Researcher: The target is CSEP0137, a putative effector protein from Blumeria: MKLLHQASIIAFLCHLVTVSATRHYVCPQGKTFEEEYIEGLRDDVIYRRQTLLRVIGVHDTRPLYEIENVTVGSVTHYFVLSIDLPTMAFQVMEKAGDNYLECDLR

The starting nanobody, numbered sequentially along the chain, is: QVQLVESGGGLVQAGGSLRLSCAASGFTFPILLMAWYRQAPGKEREWVAAIVTDDGKTKYADSVKGRFTISRDNAKNTVYLQMNSLKPEDTAVYYCYVISEYDYWGQGTQVTVSA

Here is the predicted structure of the unmutated complex.
């Protein structure tokens, strides 16, 4: 009977089953972002006023919301959410100059 | 103190026309994109049309193509939505949406299309 707190351990194990390996967006230069972090940023952009993400441009009718930037030498790399306004679908991208490179979810 | 002022909504019979305006003011960063969304009672907010300010590219929802035209007056920071051949299913609150340094929503203007 005392092992019915093992039901709490079984519920914790069910949590482990639903917690798959954390996926990351992997950008071409090696920067990564956790999927849950990116989804939180996307939700903030879509559903409420975003207090932290600046728009740095528009590419192919998609606004680019800055996640962060890093400067390597004289080149600033911007990591952005690119949002398709008709569908609210998003991409994570790395922008360096005029180069736009998709970050892949893995 | 960014302000978006929508106007031009109202009651119109099916087949009629309306022109919505959204005047944007108080922006210290360039406006990059202006758009219209709409929300009918009990439904999700739906994208209608967008215009990119630097190259003038436009995009429309399939449900409004050929009937609605988005345009911008560069000198006035004003976006327009010309709505022709209106249908009862176009009845909604229409929202101006502006992208500058951040994104901004207008208060909305009611459009009611009677049968």
């Amino acid at each position: 009977m005392k092992l019915l707190h093992q039901a709490s351990i079984i519920a914790f194990l069910c949590h482990l089953v639903t917690v798959s390996a954390t996926r990351h967006y992997v950008c071409p230069q090696g920067k990564t972002f956790e999927e849950e972090y990116i989804e939180g940023l996307r939700d903030d952009v879509i559903y409420r006023r975003q207090t932290l993400l600046r728009v740095i441009g528009v590419h192919d009718t998609r606004p680019l919301y800055e996640i962060e930037n890093v400067t390597v030498g004289s080149v600033t790399h911007y990591f952005v959410l690119s949002i398709d306004l008709p569908t609210m679908a998003f991409q994570v991208m790395e922008k360096a100059g005029d180069n736009y490179l998709e970050c892949d979810l893995r | 103190q960014v302000q978006l002022v929508e106007s031009g909504g109202g009651l119109v019979q099916a087949g009629g026309s309306l022109r919505l305006s959204c005047a944007a003011s108080g922006f210290t960063f360039p406006i990059l994109l202006m758009a219209w969304y709409r929300q009918a009672p009990g439904k999700e907010r739906e994208w209608v049309a967008a215009i990119v300010t630097d190259d003038g590219k436009t995009k429309y929802a399939d449900s409004v193509k050929g009937r609605f035209t988005i345009s911008r007056d560069n000198a006035k920071n004003t976006v327009y939505l010309q709505m022709n051949s209106l249908k009862p299913e176009d009845t909604a609150v229409y929202y101006c949406y502006v992208i500058s340094e951040y994104d901004y929503w207008g208060q909305g203007t009611q459009v009611t299309v009677s049968a």

Modeller: All the structures and binding outcomes here come from computation, and none has been measured.

Researcher: What does L33->V/Y97->K/E101->T do?

Modeller: In CDR1, L33 rests against target V58, T61 and L85. In CDR3, Y97 hydrogen-bonds to target Y65 and touches L85, while E101 forms a salt bridge with target R54 and a backbone hydrogen bond with V55. The round is predicted to diminish binding, with no reliable pose. Lost packing and charge pairing could both contribute.

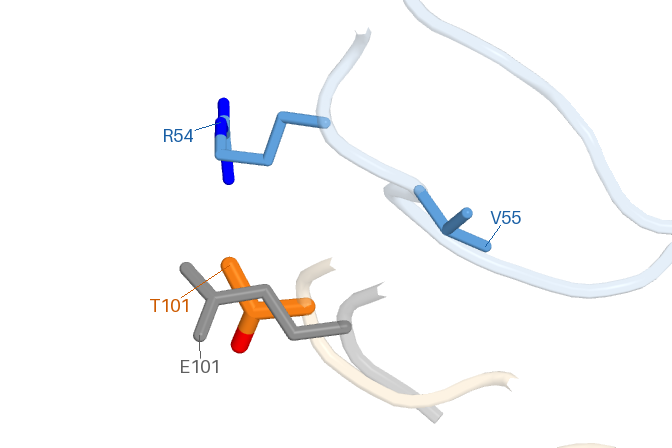
E101->T near target R54 and V55, with the old side chain gray, the new one orange and target residues blue. Throughout, dashed lines are the polar contacts of just the one model drawn; some don't hold up in repeat predictions, and the text doesn't count them.

Researcher: And Y97->R/Y102->R?

Modeller: Y97 meets target Y65 and L85, and its CDR3 neighbour Y102 lies against target L53 and R54. Predicted binding is essentially unchanged, so the parent sequence stays. R97 only grazes target V45, Y65 and L85, and R102 brushes the Q50 to V55 stretch. Binder L33 also loses target L85, and binder I99 loses P63. These weaker contacts don't explain the level result.

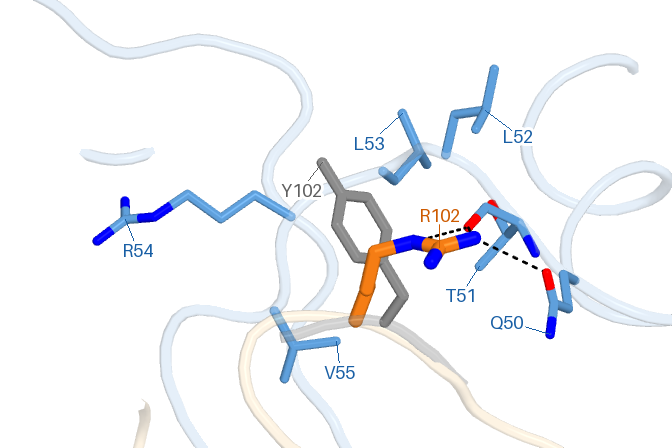
Y102->R beside target Q50 to V55.

Researcher: What about L32->H/E101->W/Y102->S?

Modeller: L32, in CDR1, covers target G57 and V58, while E101 and Y102 flank target R54. This combination is predicted to diminish binding, and its placement is uncertain. Removing both an acid and a ring around that arginine may be costly.

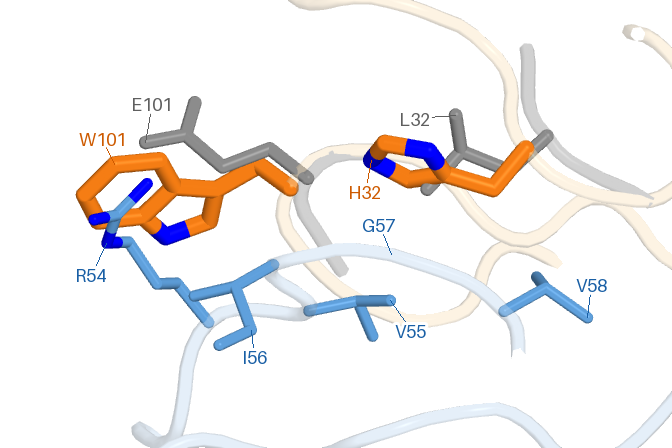
L32->H and E101->W along target R54 to V58.

Researcher: How does L32->R/K59->Y/E101->Y fare?

Modeller: L32 touches target G57 and V58, and E101 pairs with target R54. K59, in CDR2, forms a salt bridge with target D84 and touches P86. Binding is predicted to diminish, with no dependable pose. Added positive charge near target R54 might be unfavorable, but no substitution is isolated.

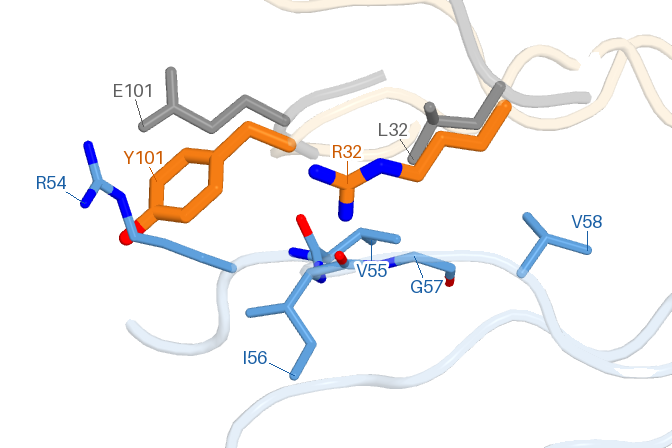
E101->Y and L32->R laid onto the parent's pose, along target R54 to V58.

Researcher: What happens with Y97->G/I99->L/Y102->D?

Modeller: These CDR3 residues provide broad packing: Y97 on target L85, I99 on target V55 and P63, and Y102 on target L53 and R54. The change is predicted to diminish binding, leaving the pose unresolved. Glycine and aspartate probably cannot replace the nonpolar surface of the rings.

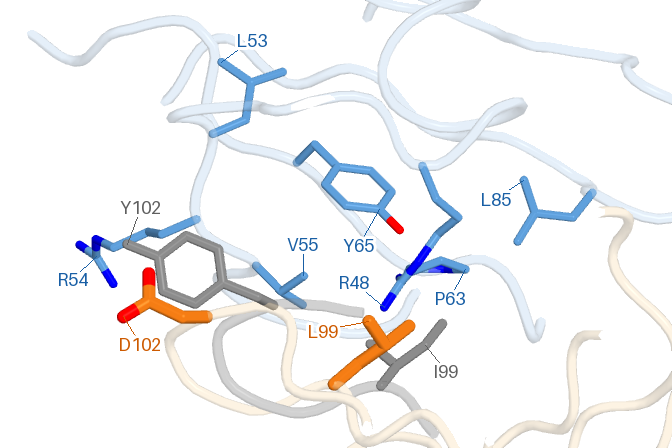
I99->L and Y102->D near target L53, R54, V55 and P63.

Researcher: And L33->F alone?

Modeller: L33 sits among target V58, T61 and L85. Phenylalanine is predicted to diminish binding, and no convincing complex emerges. It is still hydrophobic, so its larger, flatter shape may fit poorly in this particular parent sequence.

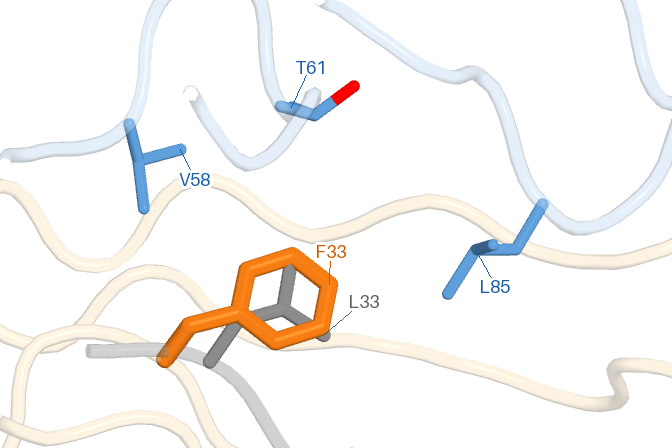
L33->F among target V58, T61 and L85.

Researcher: What comes of K59->N/Y102->I/D103->E?

Modeller: K59 pairs with target D84, Y102 covers target L53 and R54, and D103, in CDR3, hydrogen-bonds to target Y65. Together the substitutions are predicted to diminish binding. With no trustworthy pose, I can only suggest that a longer acid misplaces the bond to Y65, or that the other losses add up.

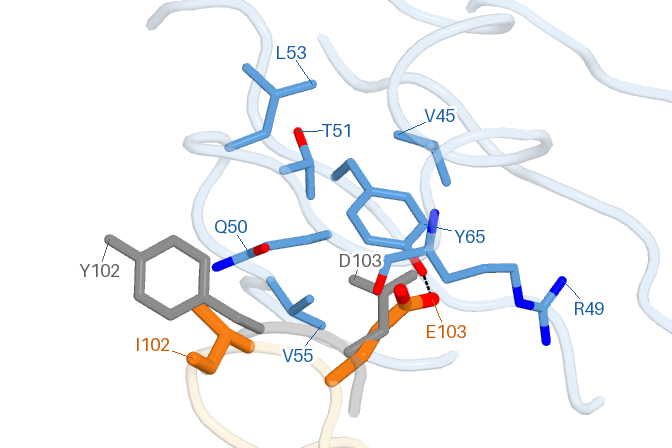
D103->E and Y102->I near target Q50, T51, L53 and Y65.

Researcher: How about V52->Y/K59->I?

Modeller: Both are in CDR2, with V52 against target T61 and K59 reaching target D84 and P86. The pair is predicted to diminish binding and gives no settled pose. Tyrosine may crowd the spot, and isoleucine offers no polar replacement for the salt bridge.

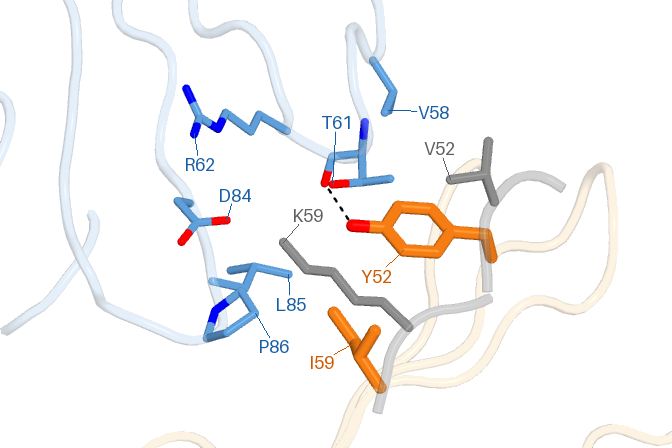
V52->Y and K59->I near target T61, D84 and P86.

Researcher: What does K59->Y do by itself?

Modeller: It removes the lysine's contacts with target D84 and P86. This substitution is predicted to boost binding and enters the parent sequence. Y59 hydrogen-bonds to target D60 and lies against D60 and T61, although binder V52 loses T61. A ring that both packs and donates a hydrogen bond seems to outweigh the salt bridge. The earlier loss with this tyrosine therefore probably came from L32->R, E101->Y or both.

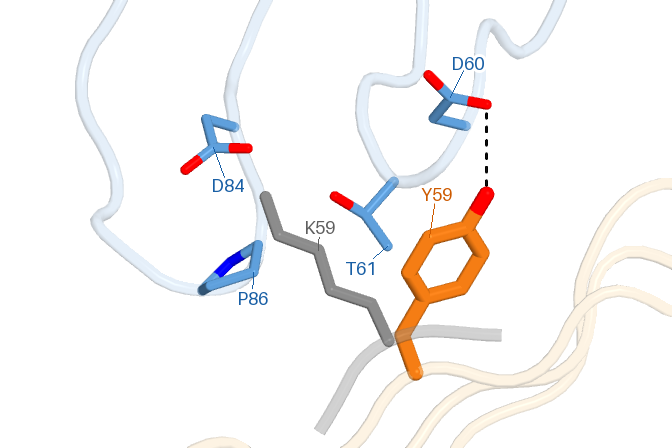
K59->Y with target D60, T61, D84 and P86.

Researcher: What about L32->S/V52->I/Y104->F?

Modeller: L32 covers target G57 and V58, V52 now touches target D60, and Y104, in CDR3, only skims target Q50. The round is predicted to diminish binding sharply, without a reliable pose. Serine offers less packing surface and isoleucine may crowd the D60 site, but the cause is unresolved.

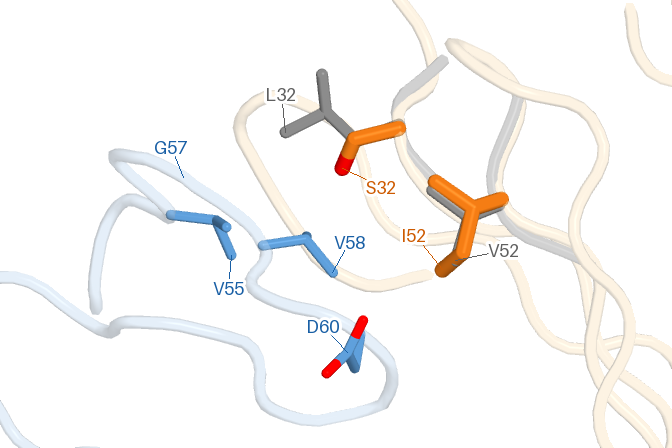
L32->S and V52->I laid onto the parent's pose, near target G57, V58 and D60.

Researcher: And L32->F/Y59->N/I99->L?

Modeller: L32 meets target G57 and V58, Y59 holds target D60 and T61, and I99 contacts target V55 and P63. Here binding is predicted to diminish, and the placement is unclear. Asparagine probably lacks tyrosine's reach, while leucine moves the branch point of residue 99, which may alter its fit.

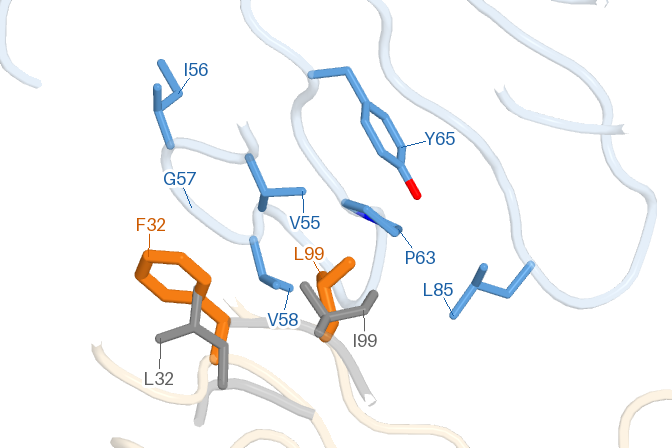
I99->L and L32->F near target V55, G57, V58 and P63.

Researcher: How does Y59->W/Y102->A/Y104->P compare?

Modeller: Y59 bonds to target D60, Y102 spans target L52 to R54, and Y104 is at the edge of target Q50. This set is predicted to diminish binding greatly, with no credible pose. Tryptophan lacks the hydroxyl, alanine strips away packing, and proline could distort CDR3.

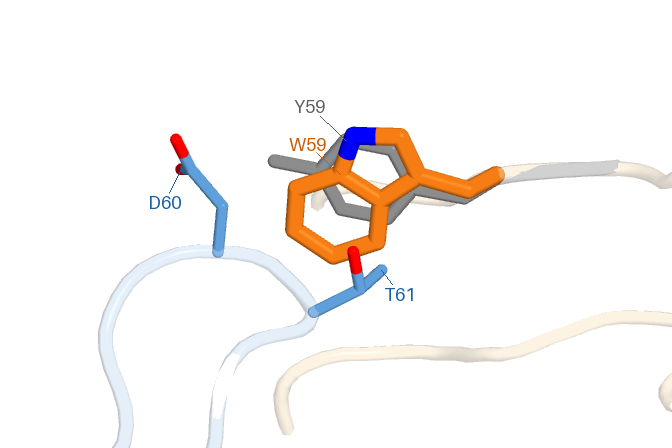
Y59->W laid onto the parent's pose, beside target D60 and T61.

Researcher: What happens with L33->F/T53->N/D103->S?

Modeller: L33 currently touches target V58 and L85, T53 in CDR2 has no steady contact, and D103 bonds to target Y65. The combination is predicted to boost binding and becomes the parent sequence.

S103 keeps the Y65 bond and adds backbone hydrogen bonds with target T51. F33 reaches target T61 as well, while N53 stays out of contact. Binder I99 gains target V58, binder Y102 gains Q50, and framework W105 bonds to the backbone of target I46. A small, neutral serine may let CDR3 settle closer, though it isn't isolated. Phenylalanine hurt the earlier prediction, so its effect either depends on context or is outweighed here.

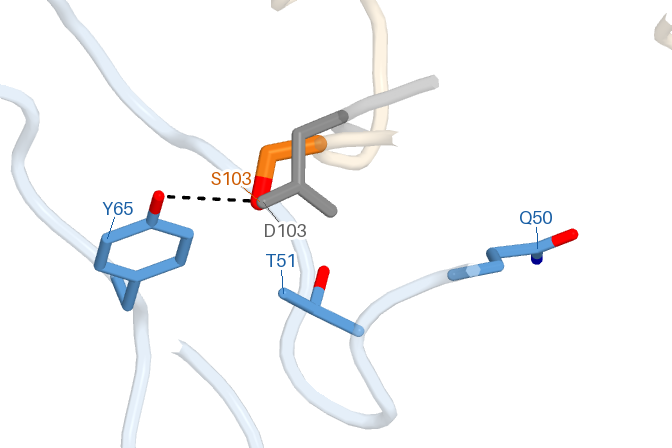
D103->S with target Q50, T51 and Y65.

Researcher: What about L32->T/Y59->H/Y102->K?

Modeller: L32 touches target V58, Y59 engages target D60 and T61, and Y102 covers target Q50 and L52 to R54. Binding is predicted to diminish markedly, and no firm pose remains. Histidine may fall short of D60, and lysine lacks a flat face for packing. Charge alone is a doubtful explanation, since arginine at 102 appeared in a neutral round.

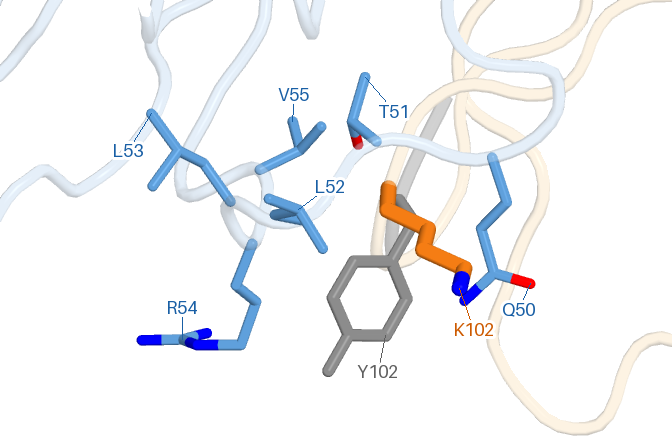
Y102->K laid onto the parent's pose, along target Q50 to V55.

Researcher: And L32->E/I99->V?

Modeller: L32 rests on target V58, and I99 on target V55, V58 and P63. The pair is predicted to boost binding, so both join the parent sequence. E32 still touches V58, while V99 keeps V55 and P63 but leaves V58. The contacts don't explain the gain. Glutamate might suit this arginine-rich region, and valine preserves branching next to the backbone.

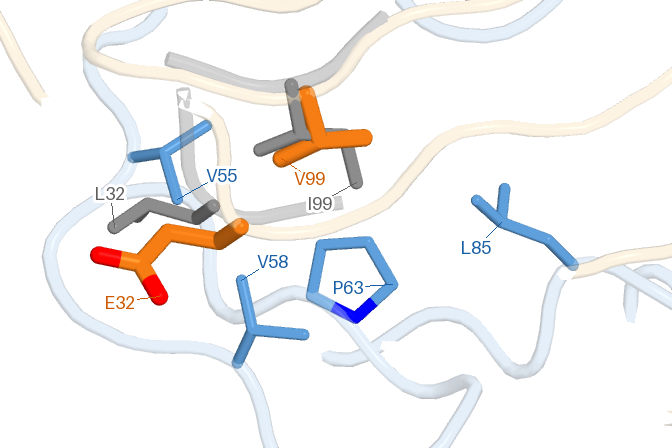
I99->V and L32->E near target V55, V58, P63 and L85.

Researcher: What does Y97->F/V99->Y/Y102->H do?

Modeller: Y97 bonds to target Y65, V99 sits against target V55 and P63, and Y102 lies along the target loop around L53. These substitutions are predicted to diminish binding severely, leaving no dependable pose. Phenylalanine cannot make the hydroxyl's bond, tyrosine may overfill valine's place, and histidine covers less surface.

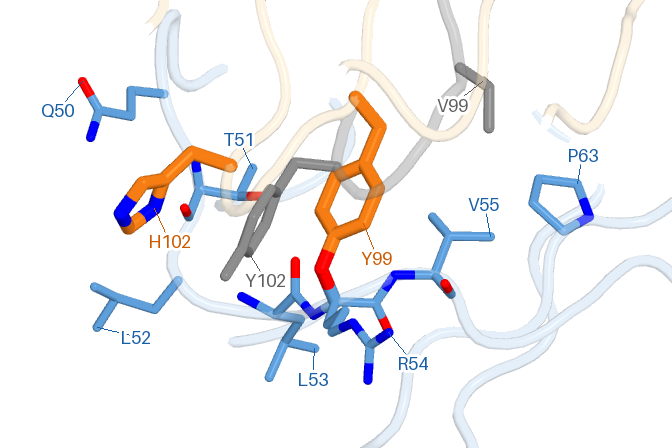
Y102->H and V99->Y near target Q50 to V55 and P63.

Researcher: How about F29->S/D55->S/E101->D?

Modeller: F29, in CDR1, has no steady target contact. Binder D55, in CDR2, lies near the like charge of target D60, and E101 pairs with target R54. The round is predicted to boost binding, and all three carry forward. Neither serine makes a lasting contact, and D101 keeps only the backbone bond to target V55. Relief of repulsion near D60 is a plausible reason, and the R54 salt bridge appears dispensable here.

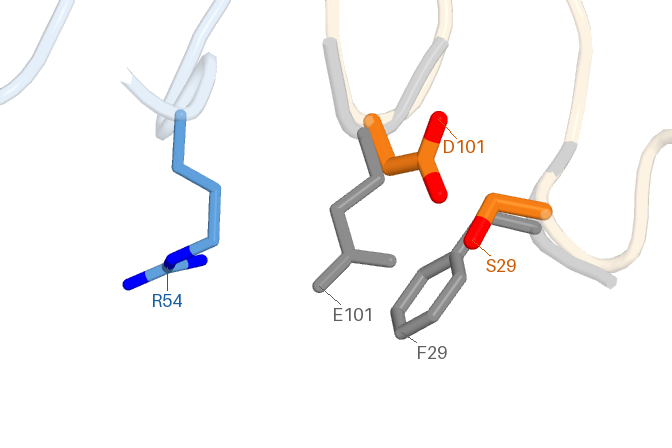
E101->D and F29->S, with target R54.

Researcher: And P30->S/F33->L/M34->S?

Modeller: All are in CDR1, where F33 touches target T61 and L85, while P30 and M34 make no steady contact. This change is predicted to boost binding and is kept. The restored L33 adds target V58 to those contacts, and both serines remain off the interface. Leucine may fit better, or the serines may reshape the loop.

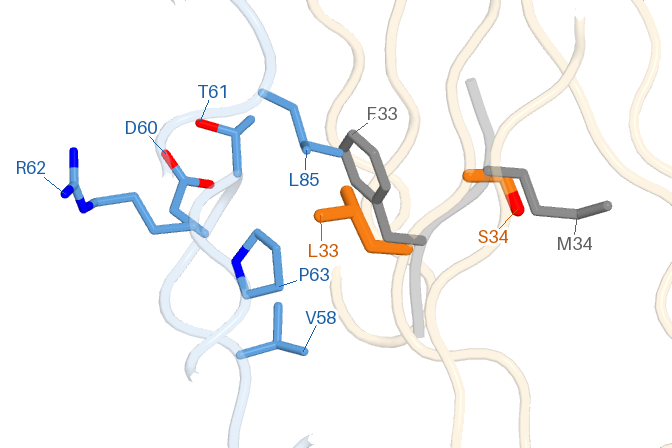
F33->L and M34->S near target V58, T61 and L85.

Researcher: Which design comes out best overall?

Modeller: The one from that round. It has a confident modelled interface and is predicted to bind far better than the start: QVQLVESGGGLVQAGGSLRLSCAASGFTSSIELSAWYRQAPGKEREWVAAIVNDSGKTYYADSVKGRFTISRDNAKNTVYLQMNSLKPEDTAVYYCYVVSDYSYWGQGTQVTVSA

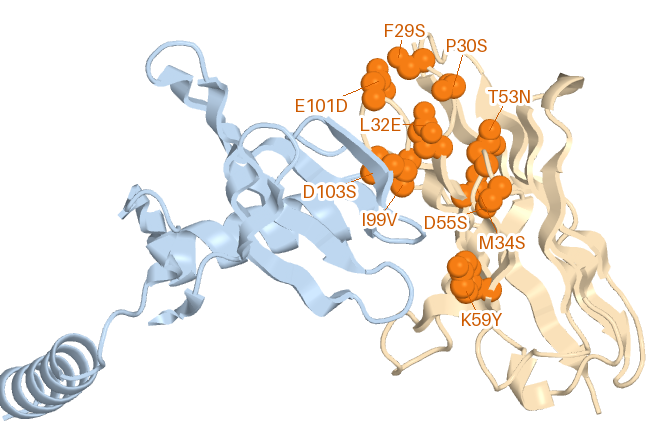
The whole final complex, with the target pale blue, the binder pale orange and side chains that differ from the start as orange spheres.

Researcher: What does this target want from a binder?

Modeller: The predictions favor modest hydrophobic side chains at the centre: binder L33 against target V58, T61 and L85, and V99 against target V55 and P63. Framework Y37 and W47 add aromatic packing on target M88, L85 and P86.

Around these, they favor tyrosines: Y59 bonding to target D60, Y97 bonding to target Y65 and the V45 backbone, and Y102 covering target Q50 and L52 to R54. Short polar residues suit binder 101 and 103, where D101 and S103 pair backbone to backbone with target V55 and T51. Framework W105 extends the backbone bonding to target I46 and R49. Glutamate is accommodated at binder 32, beside target V58.

The predictions argue against extra bulk at binder 52 or 99, replacing Y59, shrinking Y102, and placing an acid near target D60, though these lessons come from combined substitutions. Neither starting salt bridge survives in the best design, so fit and hydrogen bonding appear to matter more than preserving charge pairs.